# An antibody Fv against a Micromonospora GntR-family regulatory protein

The target, a GntR-family regulatory protein from Micromonospora: MPIPPTMAELVDDHIRRIEEGEWSPGTQLPAAHVMADEYNVSLSTINRAWATLRKRGVLVGRPGRGVFVAER

The starting Fv, numbered sequentially along each chain: VH: QVQLLQSGAELVRPGSSVKISCKASGYNFIFRRMHWVKQRPGQGLEWIGQIKNQNGETHYNGNFRDKATLTADKSSSTAYMHLSSLTSEDSAVYFCARAIVSDGGFFYWGQGTLVTVSA VL: DIQMTQSPASLSVSVGETVTITCRASENINNWLIWYQQKQGKSPQLLVYAASNLKDGVPSRFSGSGSGTQYSLKINSLQSEDFGSYYCQHSYNKPSTFGAGTKLEIK

In silico complex, binder last:
């Protein structure tokens, strides 16, 4: 069975994608359920990774709007 | 640095088949989908389909459902496209490409593989 | 399937001019529109995604706009390195389809 990604791997992969320019500052990320499907993890796992990224200032939540890449 | 390296040009006869490879590096292959695109000479671009590298799940453009079969080998970080029952209409350059998740445009492209179908 | 009608098919313009290329979708694609540049013999390169978001590293003289079924790519103050072909693509549903392309030739 494939080993699911660790929380650190999920967080690092999001940061790498932002650094590579896959998501520009100020733009919205795909919905959490889309990301859960992409990484083959639970929705709660994605939400925990995103909470970590928000705490680090990498992502910003907008209630009712979604999750965004932080502005520079 | 993300790189998609495709196998070399193919010269094949009508009725035969070909398998094109696309080796990925510089990112975690299983976290992404791979897309394939056809470009005939003097024609535009045509989306063939996609594969989720983690589990092999595919979706095809209906025009290619009986033509193309997409697979992925996680151990070698390589995606494959098999084209069957080749005709002159299949002569084209074929690209692999990586999208921003399932929603986005293609940020990274392979260099292309020329397939020429000739009697 | 959603059809993308791209115009013009070709343009011949001078360095320093401003160019606008358009794409019309046969149905509303809700800003799921992408623009690519392709140089002769090379793979396409993404310029704009989600109709108006410039990929990092793309010069600011490029801009995308539009909504619904009508979208445009504008190139201000054209440079010699901007010649090539340009394609739009929708990613609204499957299959994703491309415009027929615009060949931009620089005098």
């Amino acid at each position: 069975m494939p080993i699911p990604p660790t929380m650190a791997e999920l967080v690092d992969d999001h940061i790498r994608r932002i650094e590579e320019g896959e998501w520009s500052p100020g733009t919205q990320l795909p919905a959490a359920h889309v990301m859960a499907d992409e990484y083959n993890v639970s929705l709660s796992t994605i939400n925990r990774a995103w909470a970590t990224l928000r705490k680090r200032g990498v992502l910003v939540g907008r209630p009712g709007r979604g999750v965004f890449v932080a502005e520079r | 640095q993300v790189q998609l390296l495709q196998s070399g040009a193919e010269l094949v006869r009508p009725g035969s088949s070909v398998k094109i490879s696309c080796k990925a590096s510089g990112y975690n292959f299983i976290f992404r989908r791979m897309h394939w695109v056809k470009q005939r000479p003097g024609q535009g671009l045509e989306w063939i389909g996609q594969i989720k590298n983690q589990n092999g799940e595919t979706h095809y453009n209906g025009n290619f459902r009986d033509k193309a079969t997409l697979t992925a080998d996680k151990s070698s970080s390589t995606a494959y496209m098999h084209l069957s029952s080749l005709t002159s209409e299949d002569s084209a350059v074929y690209f692999c490409a990586r999208a921003i998740v399932s929603d986005g445009g293609f940020f990274y492209w392979g260099q292309g593989t020329l397939v020429t179908v000739s009697a | 399937d959603i059809q993308m009608t791209q115009s013009p098919a070709s343009l011949s313009v001078s360095v320093g001019e401003t160019v606008t290329i358009t794409c019309r979708a046969s149905e509303n694609i809700n800003n799921w529109l992408i623009w690519y540049q392709q140089k002769q013999g090379k793979s396409p390169q993404l310029l704009v995604y989600a109709a108006s978001n410039l990929k990092d590293g793309v010069p600011s003289r490029f801009s995308g706009s539009g909504s619904g079924t009508q979208y445009s790519l504008k190139i201000n103050s054209l440079q010699s390195e901007d010649f090539g072909s340009y394609y739009c693509q929708h990613s609204y549903n499957k299959p994703s389809t491309f415009g027929a392309g615009t060949k931009l030739e620089i005098k």

Every structure and binding effect here was predicted by computation, and none was measured.

## 1. Heavy-chain Q54Y/light-chain N53Q

Our first candidate replaced heavy-chain Gln54, which rested on target Asn40 from CDR-H2, and light-chain Asn53, which grazed target Thr27. The binder's predicted hold on the target was about unchanged, so the starting design remained the incumbent. The candidate had no reliable pose, leaving the new contacts unknown.

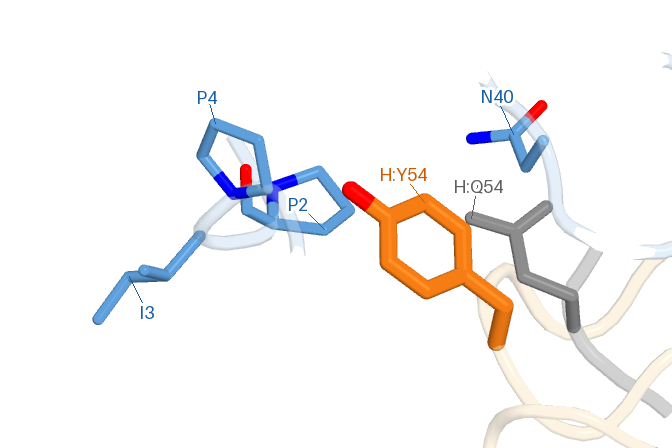
Heavy-chain Q54Y, with the old side chain gray, the new one orange, and target Pro2, Ile3, Pro4 and Asn40 blue. Each close-up shows one of several predicted models, with close polar atoms joined by dashes; the discussion ignores those that don't recur across predictions.

## 2. Heavy-chain V101F/D103T

In CDR-H3, Val101 packed against target Pro30 and Glu38, while Asp103 had no steady partner. Predicted binding went down, and we kept the incumbent. No dependable pose emerged. A phenyl ring may have been too bulky for the valine's niche, though the swaps were not separated.

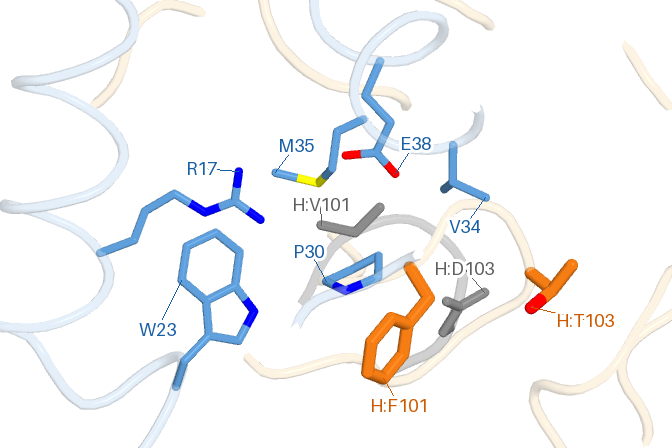
Heavy-chain V101F/D103T, with target Trp23, Pro30 and Glu38.

## 3. Heavy-chain F31L/R33Y

Turning to CDR-H1, Phe31 lay against target Pro5, Asp13 and Tyr39, and Arg33 formed salt bridges with target Asp37 and Glu38. This binder was expected to bind less avidly than the incumbent and was dropped. Its placement was uncertain, but losing a broad aromatic face, a positive charge, or both could explain the cost.

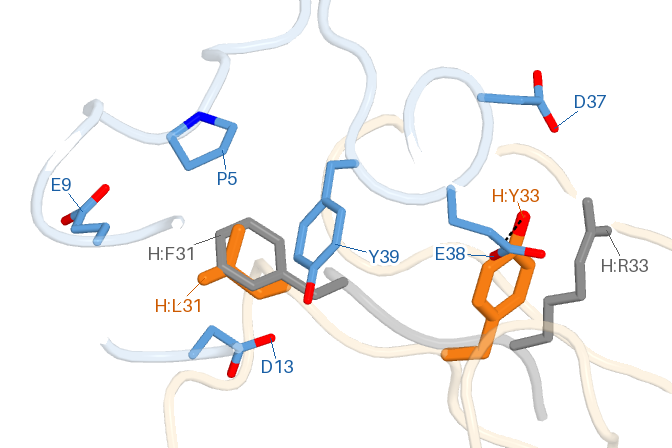
Heavy-chain F31L/R33Y, with target Pro5, Asp13, Asp37, Glu38 and Tyr39.

## 4. Heavy-chain R33A/F107M

Here Arg33 and its two salt bridges gave way to alanine, while CDR-H3 Phe107, which leaned on target Gly21 and Glu22, became methionine. The modelled hold was about the same, and the incumbent stayed. With no trustworthy pose, we could not tell whether the salt bridges were dispensable or methionine compensated.

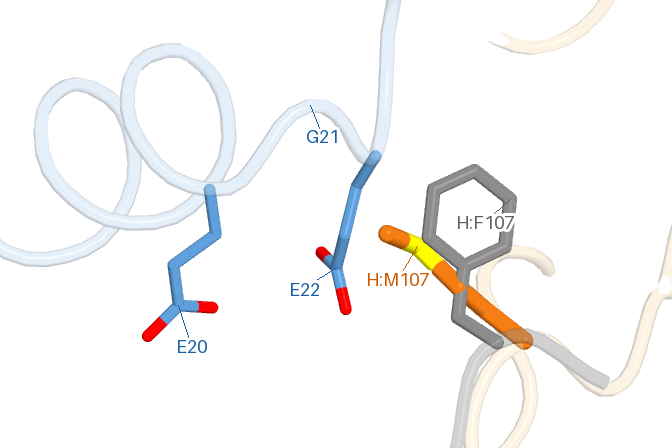
Heavy-chain F107M, with target Glu20, Gly21 and Glu22.

## 5. Heavy-chain Q54I

This candidate changed only Gln54, the neighbor of target Asn40. Predicted binding went up, and Q54I became the incumbent. Ile54 still packed on Asn40, and heavy-chain Val101 gained a backbone hydrogen bond to target Glu22. Isoleucine's stiff, branched shape may have seated the binder better than flexible glutamine did.

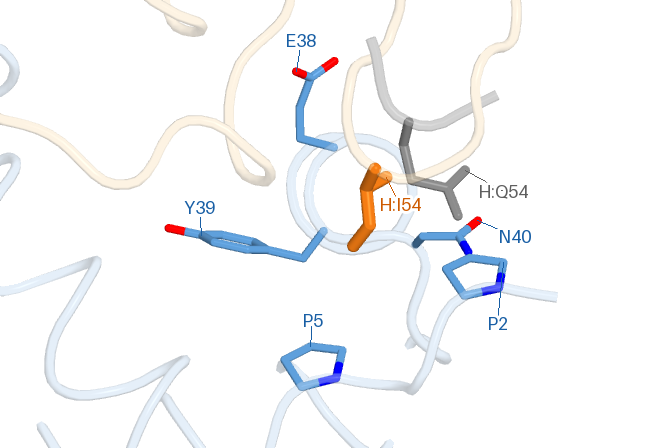
Heavy-chain Q54I, with target Pro5, Tyr39 and Asn40.

## 6. Heavy-chain R98K/Y108F

At the base of CDR-H3, Arg98 formed salt bridges with target Glu20 and Glu22, and Tyr108 brushed that same Glu20. The candidate was predicted to bind about as avidly as the incumbent and was not adopted. Lys98 only skimmed Glu22, and Phe108 had no lasting contact. A new hydrogen bond from heavy-chain Asn28 to target Asp13, along with lysine's retained charge, may have offset the losses.

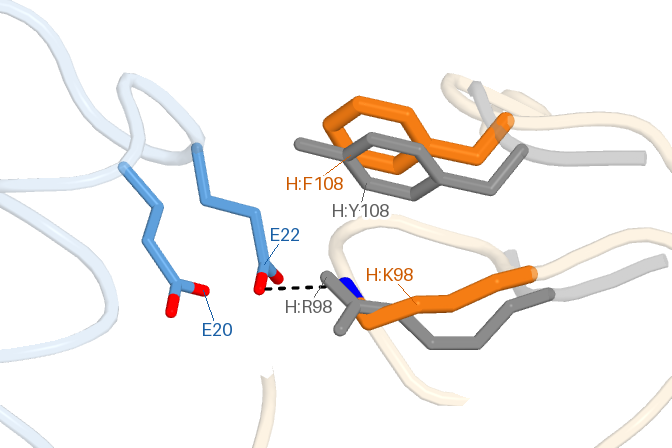
Heavy-chain R98K/Y108F, with target Glu20 and Glu22.

## 7. Heavy-chain I100E/V101F

Ile100 packed on target Glu22. Val101 hydrogen-bonded to that glutamate through its backbone and lay against target Pro30 and Glu38. In this variant the computed hold was far weaker, and the incumbent stood. Although the pose was unresolved, a new carboxylate beside Glu22 would plausibly be repelled, and phenylalanine may again have crowded position 101.

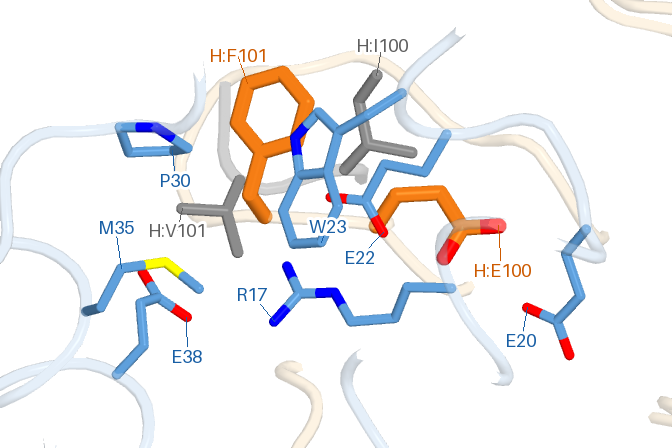
Heavy-chain I100E/V101F, with target Glu20, Glu22, Pro30 and Glu38.

## 8. Heavy-chain R33G/I100A

Next came two truncations, of Arg33, paired with target Asp37 and Glu38, and of Ile100, resting on target Glu22. Predicted binding fell steeply, so neither was kept. No firm pose was found. Since alanine at 33 had been tolerated in candidate 4, glycine's flexibility or the lost bulk at 100 seemed likelier causes than charge alone.

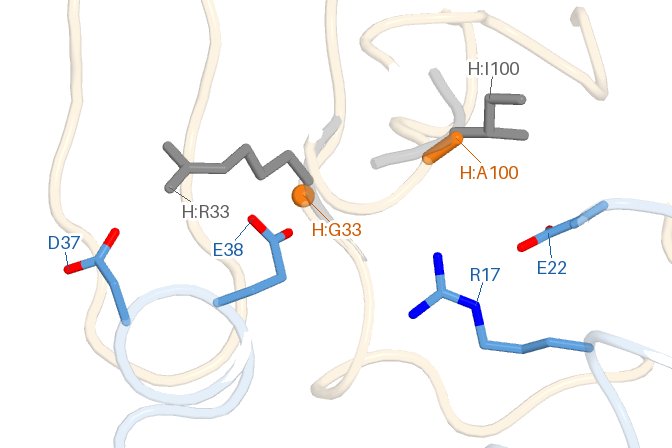
Heavy-chain R33G/I100A, with target Glu22, Asp37 and Glu38.

## 9. Heavy-chain K52Q/R98M

In CDR-H2, Lys52 held target Asp37 by a salt bridge and a hydrogen bond to its backbone, and also touched target Glu38. Arg98 paired with target Glu20 and Glu22. The candidate was expected to bind far less avidly, and we discarded it. It lacked a credible pose, but removing a positive charge from each of two acidic patches was a likely cause.

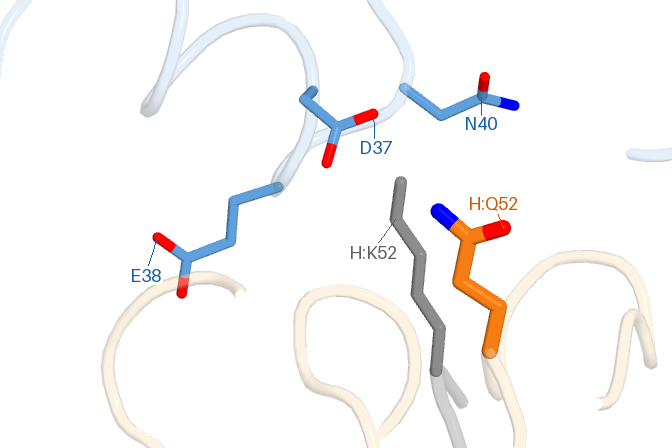
Heavy-chain K52Q, with target Asp37, Glu38 and Asn40.

## 10. Heavy-chain S102D/light-chain W32Y

Heavy-chain Ser102 lightly touched target Glu22, Trp23 and Pro30, while light-chain Trp32, in CDR-L1, had no steady contact. The predicted hold was essentially unchanged, as was our incumbent. Neither new residue engaged the target, and heavy-chain Val101 lost its backbone hydrogen bond to Glu22, apparently at little cost.

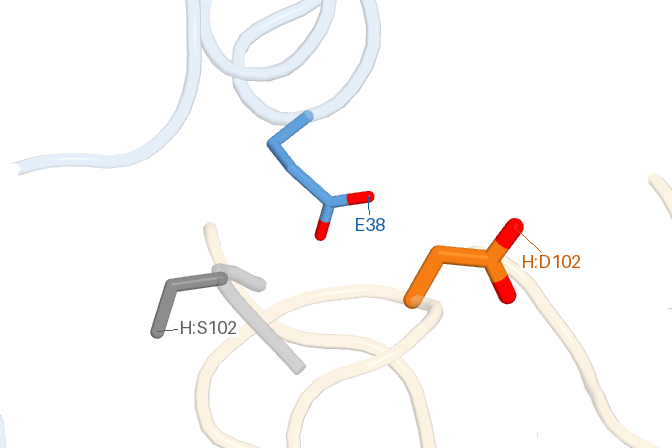
Heavy-chain S102D, with target Glu38 and the old binder laid onto the new pose.

## 11. Heavy-chain I100R/S102D

Now arginine replaced Ile100, on target Glu22, and aspartate replaced Ser102, at the fringe of target Glu22, Trp23 and Pro30. Computed binding dropped sharply, and the pair was set aside. There was no reliable pose to inspect. Aspartate had been tolerated a moment earlier, so suspicion fell on the arginine or on the combination.

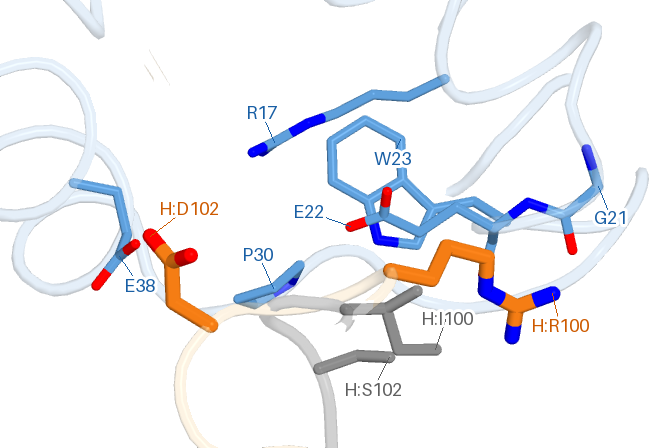
Heavy-chain I100R/S102D, laid onto the earlier design's pose, with target Gly21, Glu22, Trp23 and Pro30.

## 12. Heavy-chain I30V/I100R

This candidate also put arginine in place of Ile100, against target Glu22, and trimmed CDR-H1 Ile30, which had no steady contact. It was predicted to bind far more avidly and became the incumbent.

Arg100 kept the packing on Glu22 and added a hydrogen bond to the backbone of target Gly21. Heavy-chain Ser102 gained a hydrogen bond to target Trp23, Arg98 gave up its salt bridge to Glu22, and Val30 stayed out of contact. Arginine's long stem can pack while its tip donates hydrogen bonds, which probably suited this acidic turn. The contrast with candidate 11 suggested that it needed serine at 102, although I30V could also have contributed.

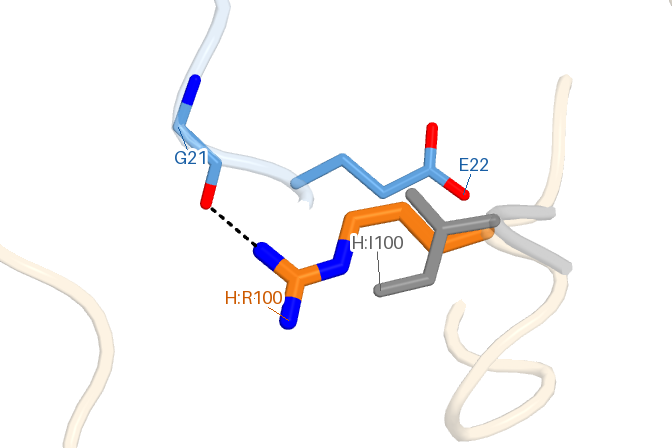
Heavy-chain I100R, with target Gly21 and Glu22.

## 13. Heavy-chain R98K/R100D

Arg98 now paired only with target Glu20, while Arg100 bonded to the target's Gly21 backbone and lay along Glu22. The variant's modelled hold was far weaker, and we kept both arginines. The pose was undetermined. Lysine at 98 had been tolerated earlier, so the charge reversal at 100, beside two glutamates, was the likelier cause.

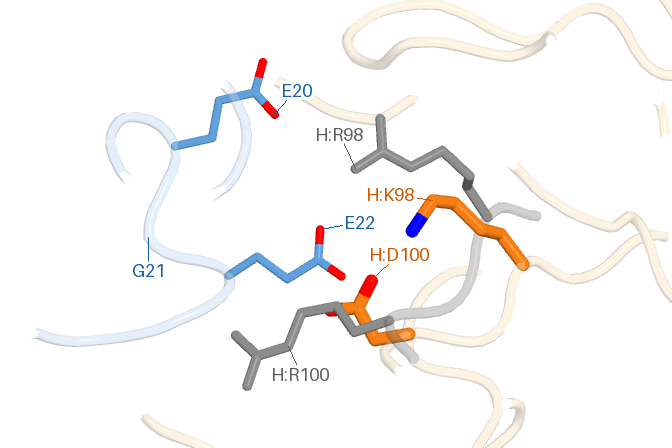
Heavy-chain R98K/R100D, with target Glu20, Gly21 and Glu22.

## 14. Heavy-chain R32K/R33G

Back in CDR-H1, Arg32 formed a salt bridge with target Asp13 and packed on target Arg17 despite their like charges. Arg33 paired with target Asp37 and Glu38. Predicted binding went down a long way, and the incumbent survived. No convincing pose emerged. Lysine lacks arginine's flat packing face, and glycine may have loosened the loop, but we could not apportion the loss.

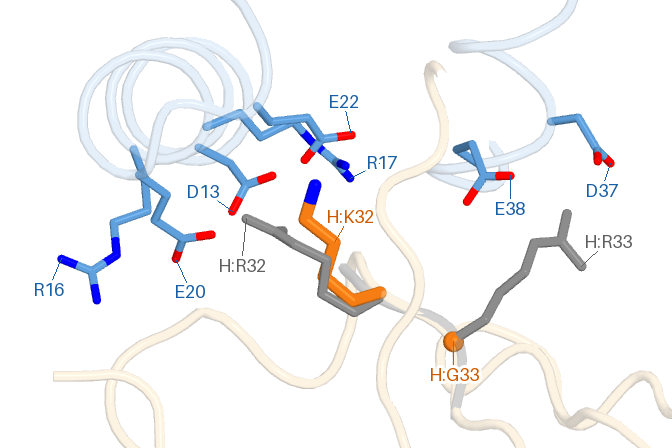
Heavy-chain R32K/R33G, laid onto the earlier design's pose, with target Asp13, Arg17, Asp37 and Glu38.

## 15. Heavy-chain D103S/G104R

Neither Asp103 nor Gly104, both in CDR-H3, touched the target steadily. This binder was expected to bind more avidly and took over as the incumbent. The new residues made no steady contact either, but Arg100 gained a hydrogen bond to the backbone of target Glu20. The effect was presumably indirect, through loop shape or a more positive charge facing an acidic surface.

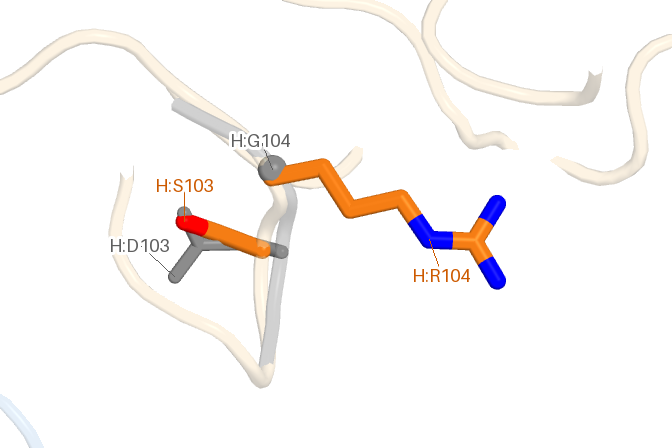
Heavy-chain D103S/G104R, with no target residue close enough to be drawn.

## 16. Heavy-chain I54L/R104K

These conservative swaps changed Ile54, which rested on target Asn40, and Arg104, which had no steady partner. The predicted hold was weaker, so both were dropped. Leu54 touched target Tyr39 as well as Asn40, and Lys104 remained out of contact. The contacts did not explain the decline.

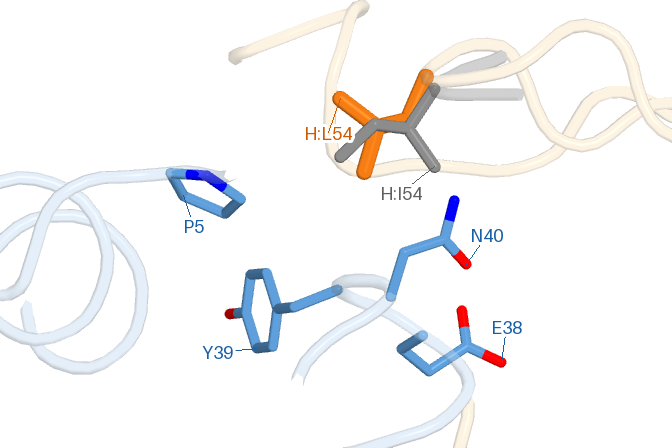
Heavy-chain I54L, with target Pro5, Tyr39 and Asn40.

## 17. Heavy-chain K52M/R100L

Lys52 gripped the side chain and backbone of target Asp37. Arg100 bonded to the backbones of target Glu20 and Gly21 and packed on Glu22. Computed binding fell heavily, and the incumbent remained.

Met52 merely grazed target Glu38, and Leu100 kept only the packing. The binder shifted, separating heavy-chain Phe31 from target Pro5 and heavy-chain Ile54 from target Asn40, and breaking heavy-chain Arg33's salt bridge to Asp37. Hydrophobic side chains could not replace the polar bonds that had probably held the binder in position.

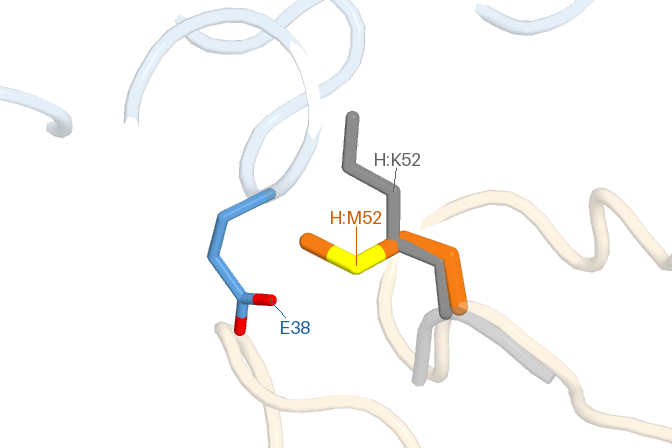
Heavy-chain K52M, with target Glu38 and the old binder laid onto the new pose.

## 18. Heavy-chain G26D/R33T

In CDR-H1, the backbone of Gly26 hydrogen-bonded to target Arg16, while Arg33 paired with target Asp37 and Glu38. The candidate was predicted to bind less avidly and was not kept.

Asp26 sat near the like charge of target Glu20, Thr33 scarcely reached Glu38, and heavy-chain Arg98 lost its salt bridge to Glu20. Heavy-chain Tyr27 and Asn28 gained hydrogen bonds to target Asp12 and Asp13, respectively, but these apparently could not offset the poorer charge match.

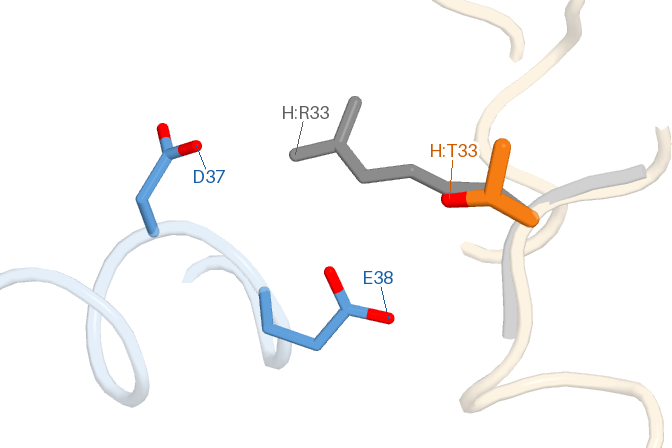
Heavy-chain R33T, with target Asp37 and Glu38.

## What this target wants

The best design was candidate 15, carrying heavy-chain I30V/Q54I/I100R/D103S/G104R. It had a confidently modelled interface and was predicted to bind far better than the start.

Its sequence: VH: QVQLLQSGAELVRPGSSVKISCKASGYNFVFRRMHWVKQRPGQGLEWIGQIKNINGETHYNGNFRDKATLTADKSSSTAYMHLSSLTSEDSAVYFCARARVSSRGFFYWGQGTLVTVSA VL: DIQMTQSPASLSVSVGETVTITCRASENINNWLIWYQQKQGKSPQLLVYAASNLKDGVPSRFSGSGSGTQYSLKINSLQSEDFGSYYCQHSYNKPSTFGAGTKLEIK

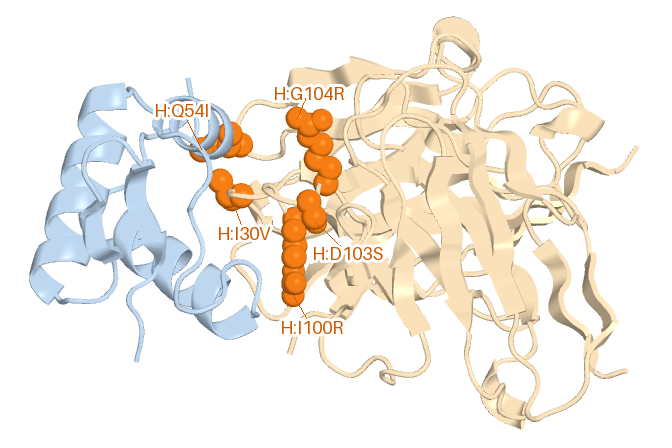
The final complex, with the target pale blue, the binder pale orange, and side chains that differ from the start as orange spheres.

The predictions favored heavy-chain loops that brought positive charges and hydrogen-bond donors to three acidic areas. At the target's Glu20 to Trp23 turn, heavy-chain Arg98 and Tyr108 engaged Glu20, Arg100 bonded to the backbone, and Ser102 bonded to Trp23. At target Asp37 and Glu38, the partners were heavy-chain Lys52 and Arg33, though one candidate tolerated alanine at 33. At target Asp13, the partner was heavy-chain Arg32.

Around those charges, the models favored an aromatic heavy-chain Phe31 against target Pro5 and Tyr39, a compact Val101 against target Pro30, and Ile54 beside target Asn40. Ser103 and Arg104 in CDR-H3 helped as a pair without steady contact.

The predictions disfavored heavy-chain variants with acids at 26 or 100, aspartate at 102 alongside Arg100, glycine at 33, phenylalanine at 101, or neutral residues at 52 and 98. All those warnings came from paired swaps, so they were firmer for the combinations than for any single residue.